The starting design was an antibody Fv modelled against a bacterial DUF1902 domain-containing protein. All structures and binding effects described here are computed estimates that experiments would have to confirm.

Target: MLSKDIRVEAFWDEEAQVWVASSDDVPGLITEADTMEHLMKKLKILIPELLQANGLLDEPGAVDIPIHLLGQWQEVIKTKSRNG

Starting design: VH: EVQLQESGPSLVKPSQTLSLTCSVTGDSIRRGQGSWIRKFPGNKLEYMGYIFANGAALYHPSLKSRISITRDTSKNQHYLQLSSVTTEDTATYYCANEDFYYWGEGTLVTVSA VL: DIVLTQSPATLSVTPGDSVSLSCRASQSIDDLLHWYQQKSHESPRLLIKYASTLASGIPSRFSGSGSGTDFTLSINSVETEDFGMYFCQQEGQIPFTFGGGTKLEIK

Computed backbone of the complex, before any changes:
Amino acid sequence: MLSKDIRVEAFWDEEAQVWVASSDDVPGLITEADTMEHLMKKLKILIPELLQANGLLDEPGAVDIPIHLLGQWQEVIKTKSRNG
Amino acid sequence: EVQLQESGPSLVKPSQTLSLTCSVTGDSIRRGQGSWIRKFPGNKLEYMGYIFANGAALYHPSLKSRISITRDTSKNQHYLQLSSVTTEDTATYYCANEDFYYWGEGTLVTVSA
Amino acid sequence: DIVLTQSPATLSVTPGDSVSLSCRASQSIDDLLHWYQQKSHESPRLLIKYASTLASGIPSRFSGSGSGTDFTLSINSVETEDFGMYFCQQEGQIPFTFGGGTKLEIK
């Protein structure tokens, strides 16, 4: 088990219609998926490999990797003016 | 959205290093990331490797000793180098984005004396 | 490495036939399997992502199903433009791998 949770932040890209994920804890990580479910599946594959490639993980499968995935959706709810 | 284009020599001699460039346009979200794939005669596809945005690379284990994938983010290009080539490296080489949704046109590289 | 076994290697059909192409993974890859079409002298073209999601611009006669180790690409009423090679590709484990392909040819 790594000593700290890996924090991954995801935001919804309205133009591209995908969730985009990145993490300060996993240098170089930026990836996308159409759903949060697929995003998590991709992250489970990519994070161990990228941590190893960055020298932050010695061997695949050497430790469990606790992860927090935080999604953010930002939108403006439009309301119409009412006659006074 | 994304357009990719391979470039480089079409003929390489055995024992030399094969060098290819992938030029990427249109994808502002995934700067400097991408993959290389090759297709052998007989229609067999092989994933060769991938480069992440920070320059870290993951390689197919069978190629790890002689492959290098690098990038120049200011040019939106990534590069493939494959050393000590033999005739078995003759293939069409493609670059693609991280998810293989977008592929370049491919470039045939023949390794021949 | 995860081995993807595609069957049949060649499928000869008449336009209008409906067909199914198989891809079997050597271990579970959940739904992290994608299907590509490659016609002669062209680059691979994504057809189906995540086993069952139709890619943008792909005709609805194409569909995909499966999860785990067994996956199927179906083409309802094959058209002349559909002849060519079909490959599956997995992203459930690095290194990512491709199947050996199924050639769909005119009978």

Numbering is sequential along each chain. H: and L: mark the heavy and light chains, and unprefixed residues belong to the target.

The heavy chain lay along a target strand, where H:Arg30 paired with Glu32 and H:Gln33 hydrogen-bonded to the Ile30 backbone. H:Phe52 covered Leu46 and Leu50 on a neighbouring helix, and H:Glu98 and H:Asp99 formed salt bridges with Lys42. The light chain met the helical face, with L:Asp30 and L:Asp31 at Lys41. Each variant was compared with the parent sequence, the best design up to that point.

With H: asparagine 54 to valine, L: tyrosine 50 to serine and L: isoleucine 94 to valine, the predicted hold on the target was far weaker. No reliable arrangement emerged. Valine could not reproduce the hydrogen bonds of H:Asn54 to the Pro27 backbone and Asn54, while the smaller light-chain residues offered less surface to His38, Ile45 and Glu49.

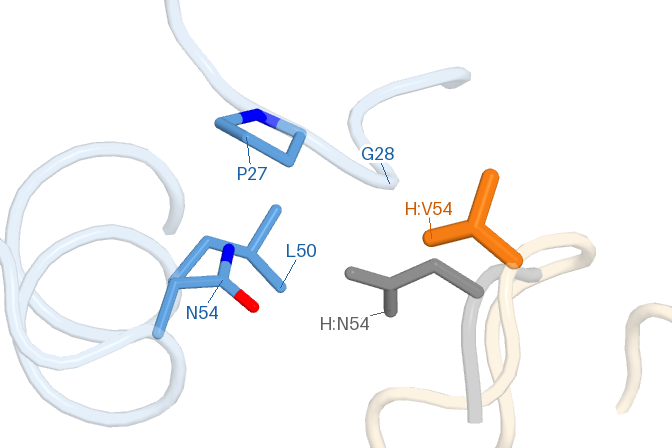
H: asparagine 54 to valine near Pro27, Gly28 and Asn54, with the old side chain gray, the new one orange and target residues blue. The close-ups each come from a single predicted structure, whose polar contacts are dashed; some don't hold up in repeat predictions, and the text doesn't count them.

The variant with H: alanine 53 to leucine and L: glycine 92 to aspartate was predicted to perform about on par with the parent sequence. H:Leu53 rested against Ile30, which alanine had only grazed, and L:Asp92 remained marginal to Ile45. The added contact brought no evident net gain, and neither mutation was kept.

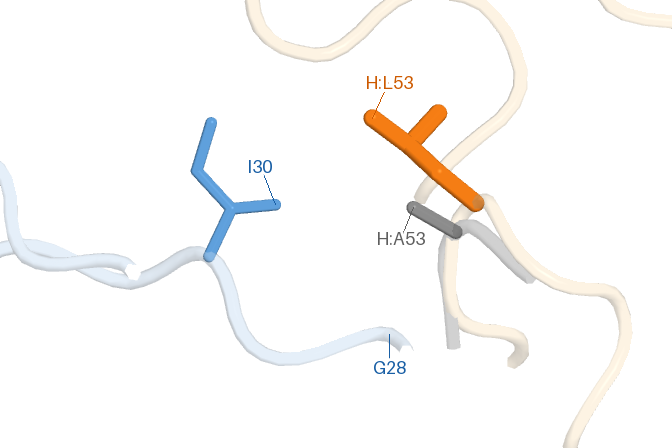
H: alanine 53 to leucine beside Gly28 and Ile30.

With H: phenylalanine 52 to glutamate, H: leucine 58 to serine and L: isoleucine 94 to valine, the modelled bond was far weaker. The complex could not be placed with confidence. A carboxylate suits the hydrocarbon of Leu46 and Leu50 poorly, and both residues lying against Glu49 had also shrunk.

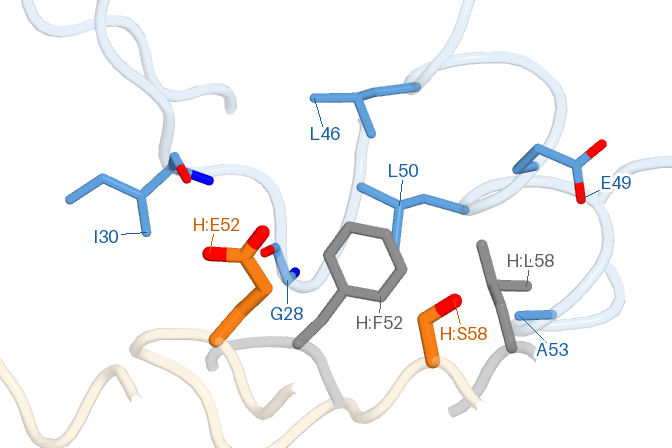
H: phenylalanine 52 to glutamate and H: leucine 58 to serine near Leu46, Glu49 and Leu50.

H: alanine 56 to serine with L: glutamate 91 to aspartate was, by prediction, a probable wash. Serine added a hydrogen bond to Asn54, while the shortened acid lost a glancing contact with Lys42. An exposed hydrogen bond often gains little, because it replaces one with water.

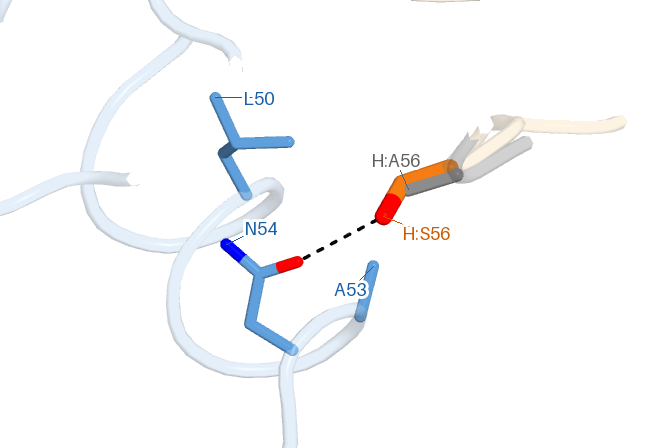
H: alanine 56 to serine near Leu50, Ala53 and Asn54.

For H: arginine 30 to lysine with H: phenylalanine 52 to leucine, the interface was predicted to bind worse. Lysine kept the charge but lost the Glu32 salt bridge, suggesting that arginine's reach or shape mattered. H:Leu52 met Gly28 and Leu50 but left Leu46, and a new pairing of H:Arg31 with Asp13 did not compensate.

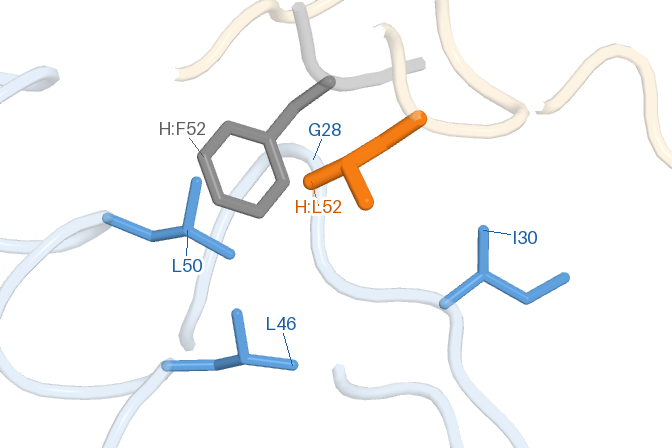
H: phenylalanine 52 to leucine among Gly28, Leu46 and Leu50.

With H: asparagine 54 to leucine, L: aspartate 31 to histidine and L: leucine 32 to glutamate, the computed hold was far weaker. No dependable structure resulted. The mutations removed the polar group at H:54, the acid that engaged His38 and Lys41, and a nonpolar contact with Lys41. An acid one position along apparently could not make up for these losses.

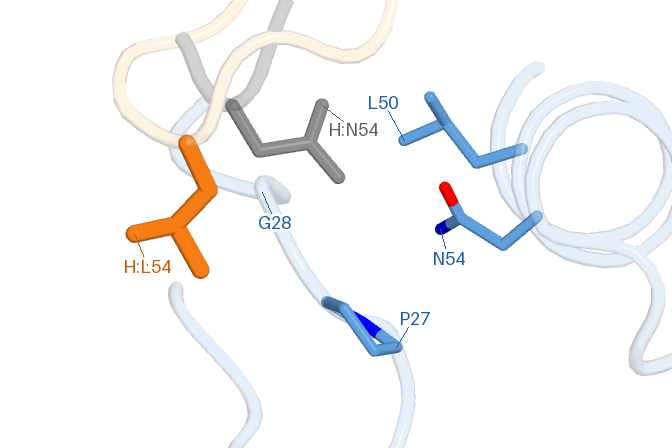
H: asparagine 54 to leucine near Pro27, Gly28 and Asn54.

The variant with H: glutamine 33 to asparagine and H: tyrosine 50 to asparagine was predicted to perform better, and became the parent sequence. The shorter amide at H:33 kept the Ile30 backbone bond, while neither residue at H:50 made steady contact. H:Leu58 gained Leu50, perhaps because the smaller residues let the surfaces settle differently. H:Asn54 lost both hydrogen bonds, so these were evidently dispensable here.

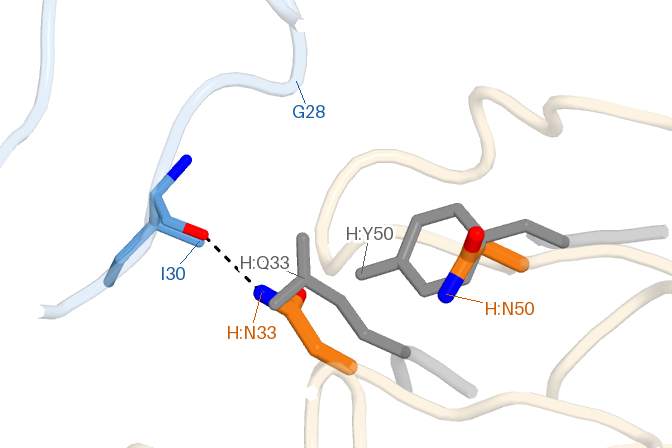
H: glutamine 33 to asparagine and H: tyrosine 50 to asparagine, with Gly28 and Ile30.

With H: arginine 30 to threonine and L: leucine 32 to tyrosine, the predicted bond was far weaker. Tyrosine added Ile45 to the existing Lys41 contact, but threonine could not pair with Glu32. The binder shifted, losing the Ile30 backbone bond and the contact of H:Leu58 with Leu50.

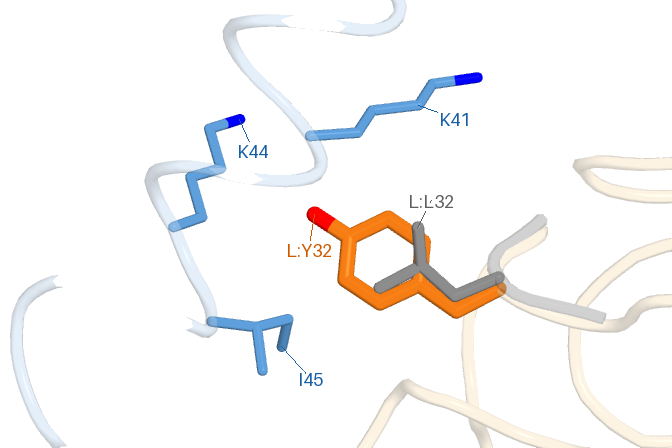
L: leucine 32 to tyrosine near Lys41 and Ile45, with the earlier binder superposed on the variant.

L: aspartate 31 to glycine, L: leucine 32 to tyrosine and L: isoleucine 94 to leucine amounted to a probable large impairment of modelled binding. Tyrosine lay against His38 and Lys41, and leucine preserved the Ile45 and Glu49 contacts. Glycine gave up both the His38 hydrogen bond and the Lys41 salt bridge, the likeliest source of the cost.

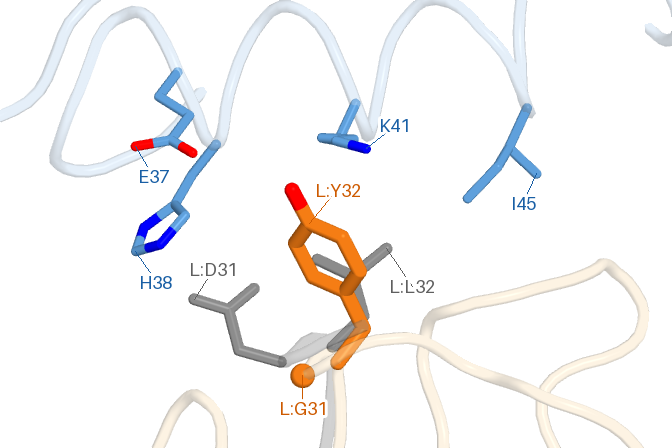
L: leucine 32 to tyrosine and L: aspartate 31 to glycine near His38 and Lys41.

For H: asparagine 33 to glutamine with L: aspartate 30 to glutamate, the interface was expected to bind worse. Each side chain grew by one methylene. Glutamate still touched Lys41 but without a salt bridge, and H:Glu98 lost its pairing with Lys42. Glutamine missed the Ile30 backbone bond it had made in the starting design, so its fit probably depended on its surroundings.

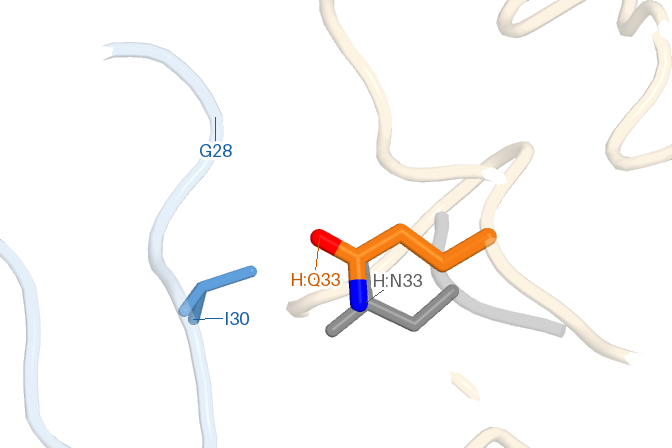
H: asparagine 33 to glutamine beside Gly28 and Ile30.

With H: isoleucine 29 to arginine and H: leucine 58 to tyrosine, the predicted hold was far weaker. Isoleucine had brushed Phe11, Val20 and Ile30, whereas arginine only skirted Asp13 and Ala16. Tyrosine lost leucine's contacts with Glu49 and Leu50. Hydrogen bonds to Ile30 and Thr31 also disappeared, suggesting that the bulkier residues unseated the heavy chain.

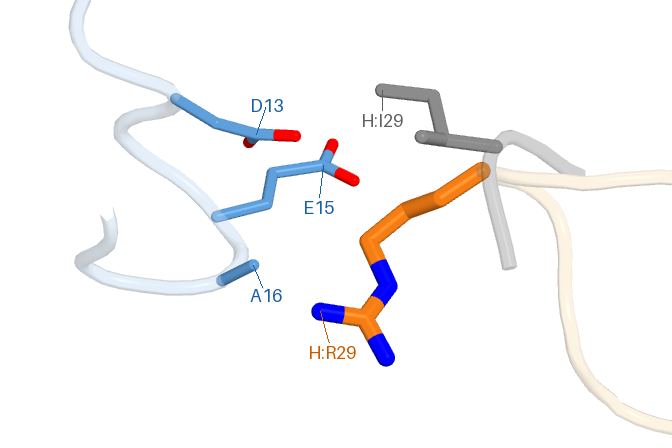
H: isoleucine 29 to arginine near Asp13 and Ala16, with the earlier binder superposed on the variant.

The variant with H: arginine 30 to glycine and L: aspartate 31 to serine was predicted to perform far worse. Its placement was uncertain. Losing the charges that paired with Glu32 and Lys41 plausibly loosened both chains at once.

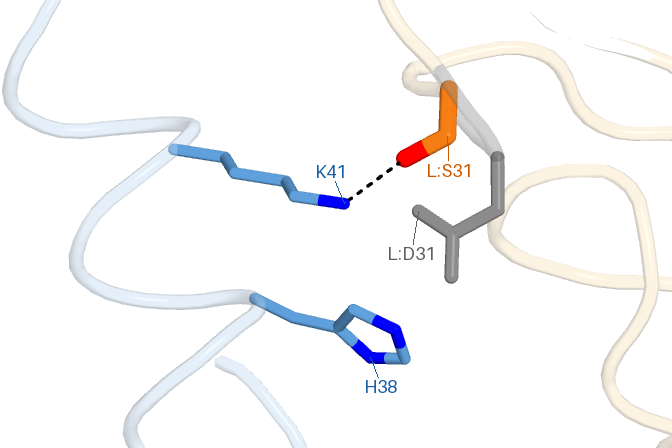
L: aspartate 31 to serine near His38 and Lys41.

With H: arginine 30 to histidine, L: aspartate 30 to leucine and L: tyrosine 50 to phenylalanine, the computed bond was far weaker. No trustworthy complex formed. Histidine, short and mostly neutral, was an unlikely partner for Glu32, and leucine offered Lys41 no charge. The effect of removing the hydroxyl from L:Tyr50, which had lain against Asp34 and His38, could not be separated.

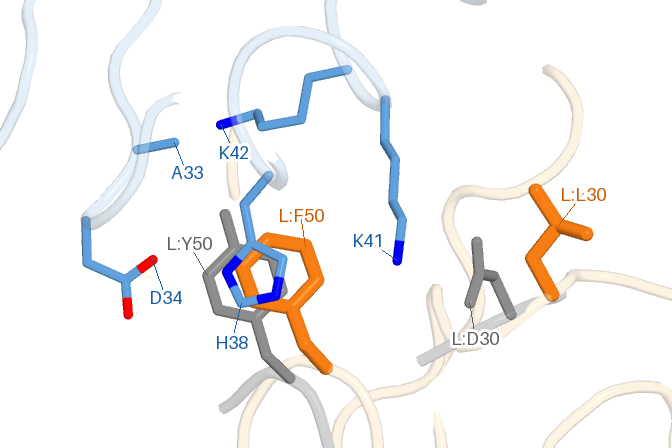
L: tyrosine 50 to phenylalanine and L: aspartate 30 to leucine near Asp34, His38 and Lys41.

H: asparagine 33 to glutamine, L: glycine 92 to lysine and L: isoleucine 94 to leucine gave a probable large impairment of predicted binding. Glutamine again missed the Ile30 backbone, and H:Glu98 again lost its salt bridge. L:Leu94 kept the contacts of isoleucine. L:Lys92 merely grazed Ile45, though its charge may have been unwelcome on this lysine-rich helix.

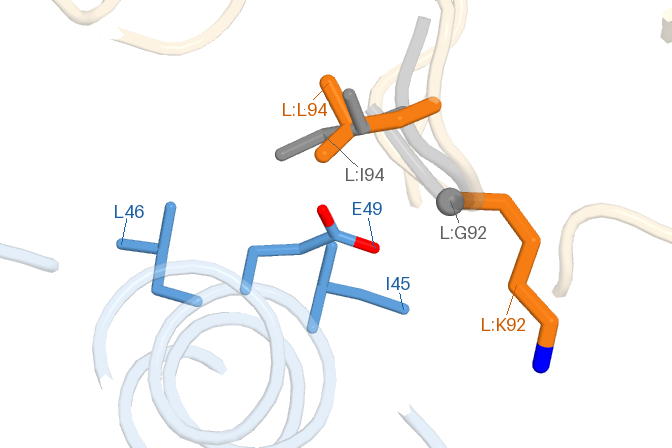
L: isoleucine 94 to leucine and L: glycine 92 to lysine near Ile45 and Glu49.

For H: arginine 30 to serine with L: threonine 53 to asparagine, the interface was modelled as binding worse. L:Asn53 gained a hydrogen bond to Asp34, but this apparently could not offset the loss of the Glu32 salt bridge, the Ile30 backbone bond and the contact of H:Leu58 with Leu50.

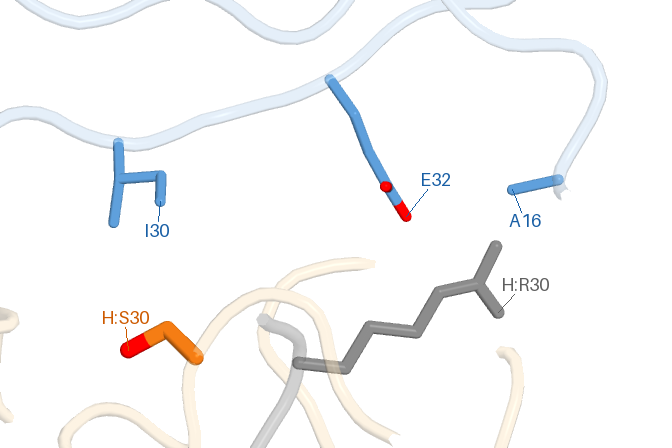
H: arginine 30 to serine near Ile30 and Glu32.

With H: glycine 32 to leucine, H: alanine 56 to leucine and L: leucine 32 to tyrosine, the predicted hold was stronger, and all three mutations were kept. H:Leu56 covered Gly28 and Leu50, extending the nonpolar contact where serine had added a polar one. L:Tyr32 spanned Lys41 and Ile45 and hydrogen-bonded to the Lys41 backbone, while L:Lys49 gained a salt bridge to Asp34. H:Leu32 made no steady contact, leaving its role unexplained. Unlike the earlier tyrosine variants, this one retained both H:Arg30 and L:Asp31, which may account for the difference.

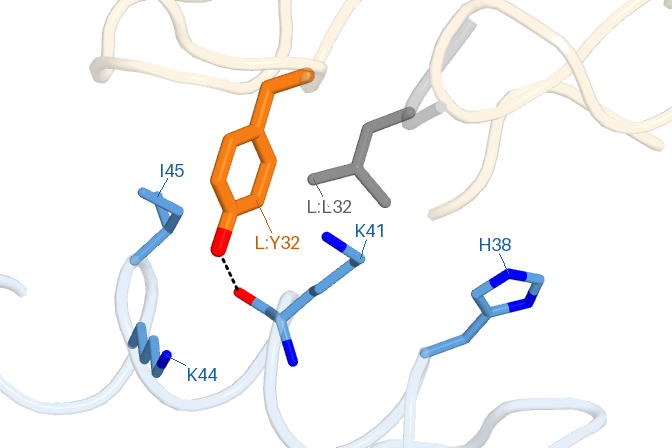
L: leucine 32 to tyrosine among His38, Lys41 and Ile45.

This was the best design overall, carrying H:Leu32, H:Asn33, H:Asn50, H:Leu56 and L:Tyr32. It was predicted to bind far better than the starting design, with moderate confidence in the interface.

Final design: VH: EVQLQESGPSLVKPSQTLSLTCSVTGDSIRRLNGSWIRKFPGNKLEYMGNIFANGLALYHPSLKSRISITRDTSKNQHYLQLSSVTTEDTATYYCANEDFYYWGEGTLVTVSA VL: DIVLTQSPATLSVTPGDSVSLSCRASQSIDDYLHWYQQKSHESPRLLIKYASTLASGIPSRFSGSGSGTDFTLSINSVETEDFGMYFCQQEGQIPFTFGGGTKLEIK

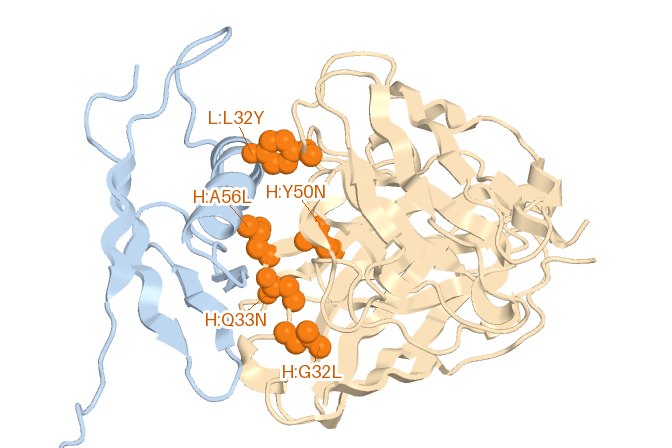
The final complex, with the target pale blue, the binder pale orange and side chains that differ from the start as orange spheres.

The predictions favored complementary charges around a nonpolar patch, although no variant isolated a single mutation. Lys41 and Lys42 were best met by acids at L:31, H:98 and H:99. Asp13 and Glu32 suited arginine: H:Arg31 served both in the final model, yet every variant replacing H:Arg30 fared worse.

The patch at Gly28, Leu46 and Leu50 favored phenylalanine at H:52 and leucines at H:56 and H:58. The Ile30 backbone suited a short amide at H:33, alongside H:Asn50. The face formed by His38, Lys41 and Ile45 took tyrosines at L:32 and L:50 and isoleucine at L:94. The predictions argued against removing the paired charges, placing an acid over the leucine patch, lengthening H:33 again, or trading a salt bridge for a peripheral hydrogen bond.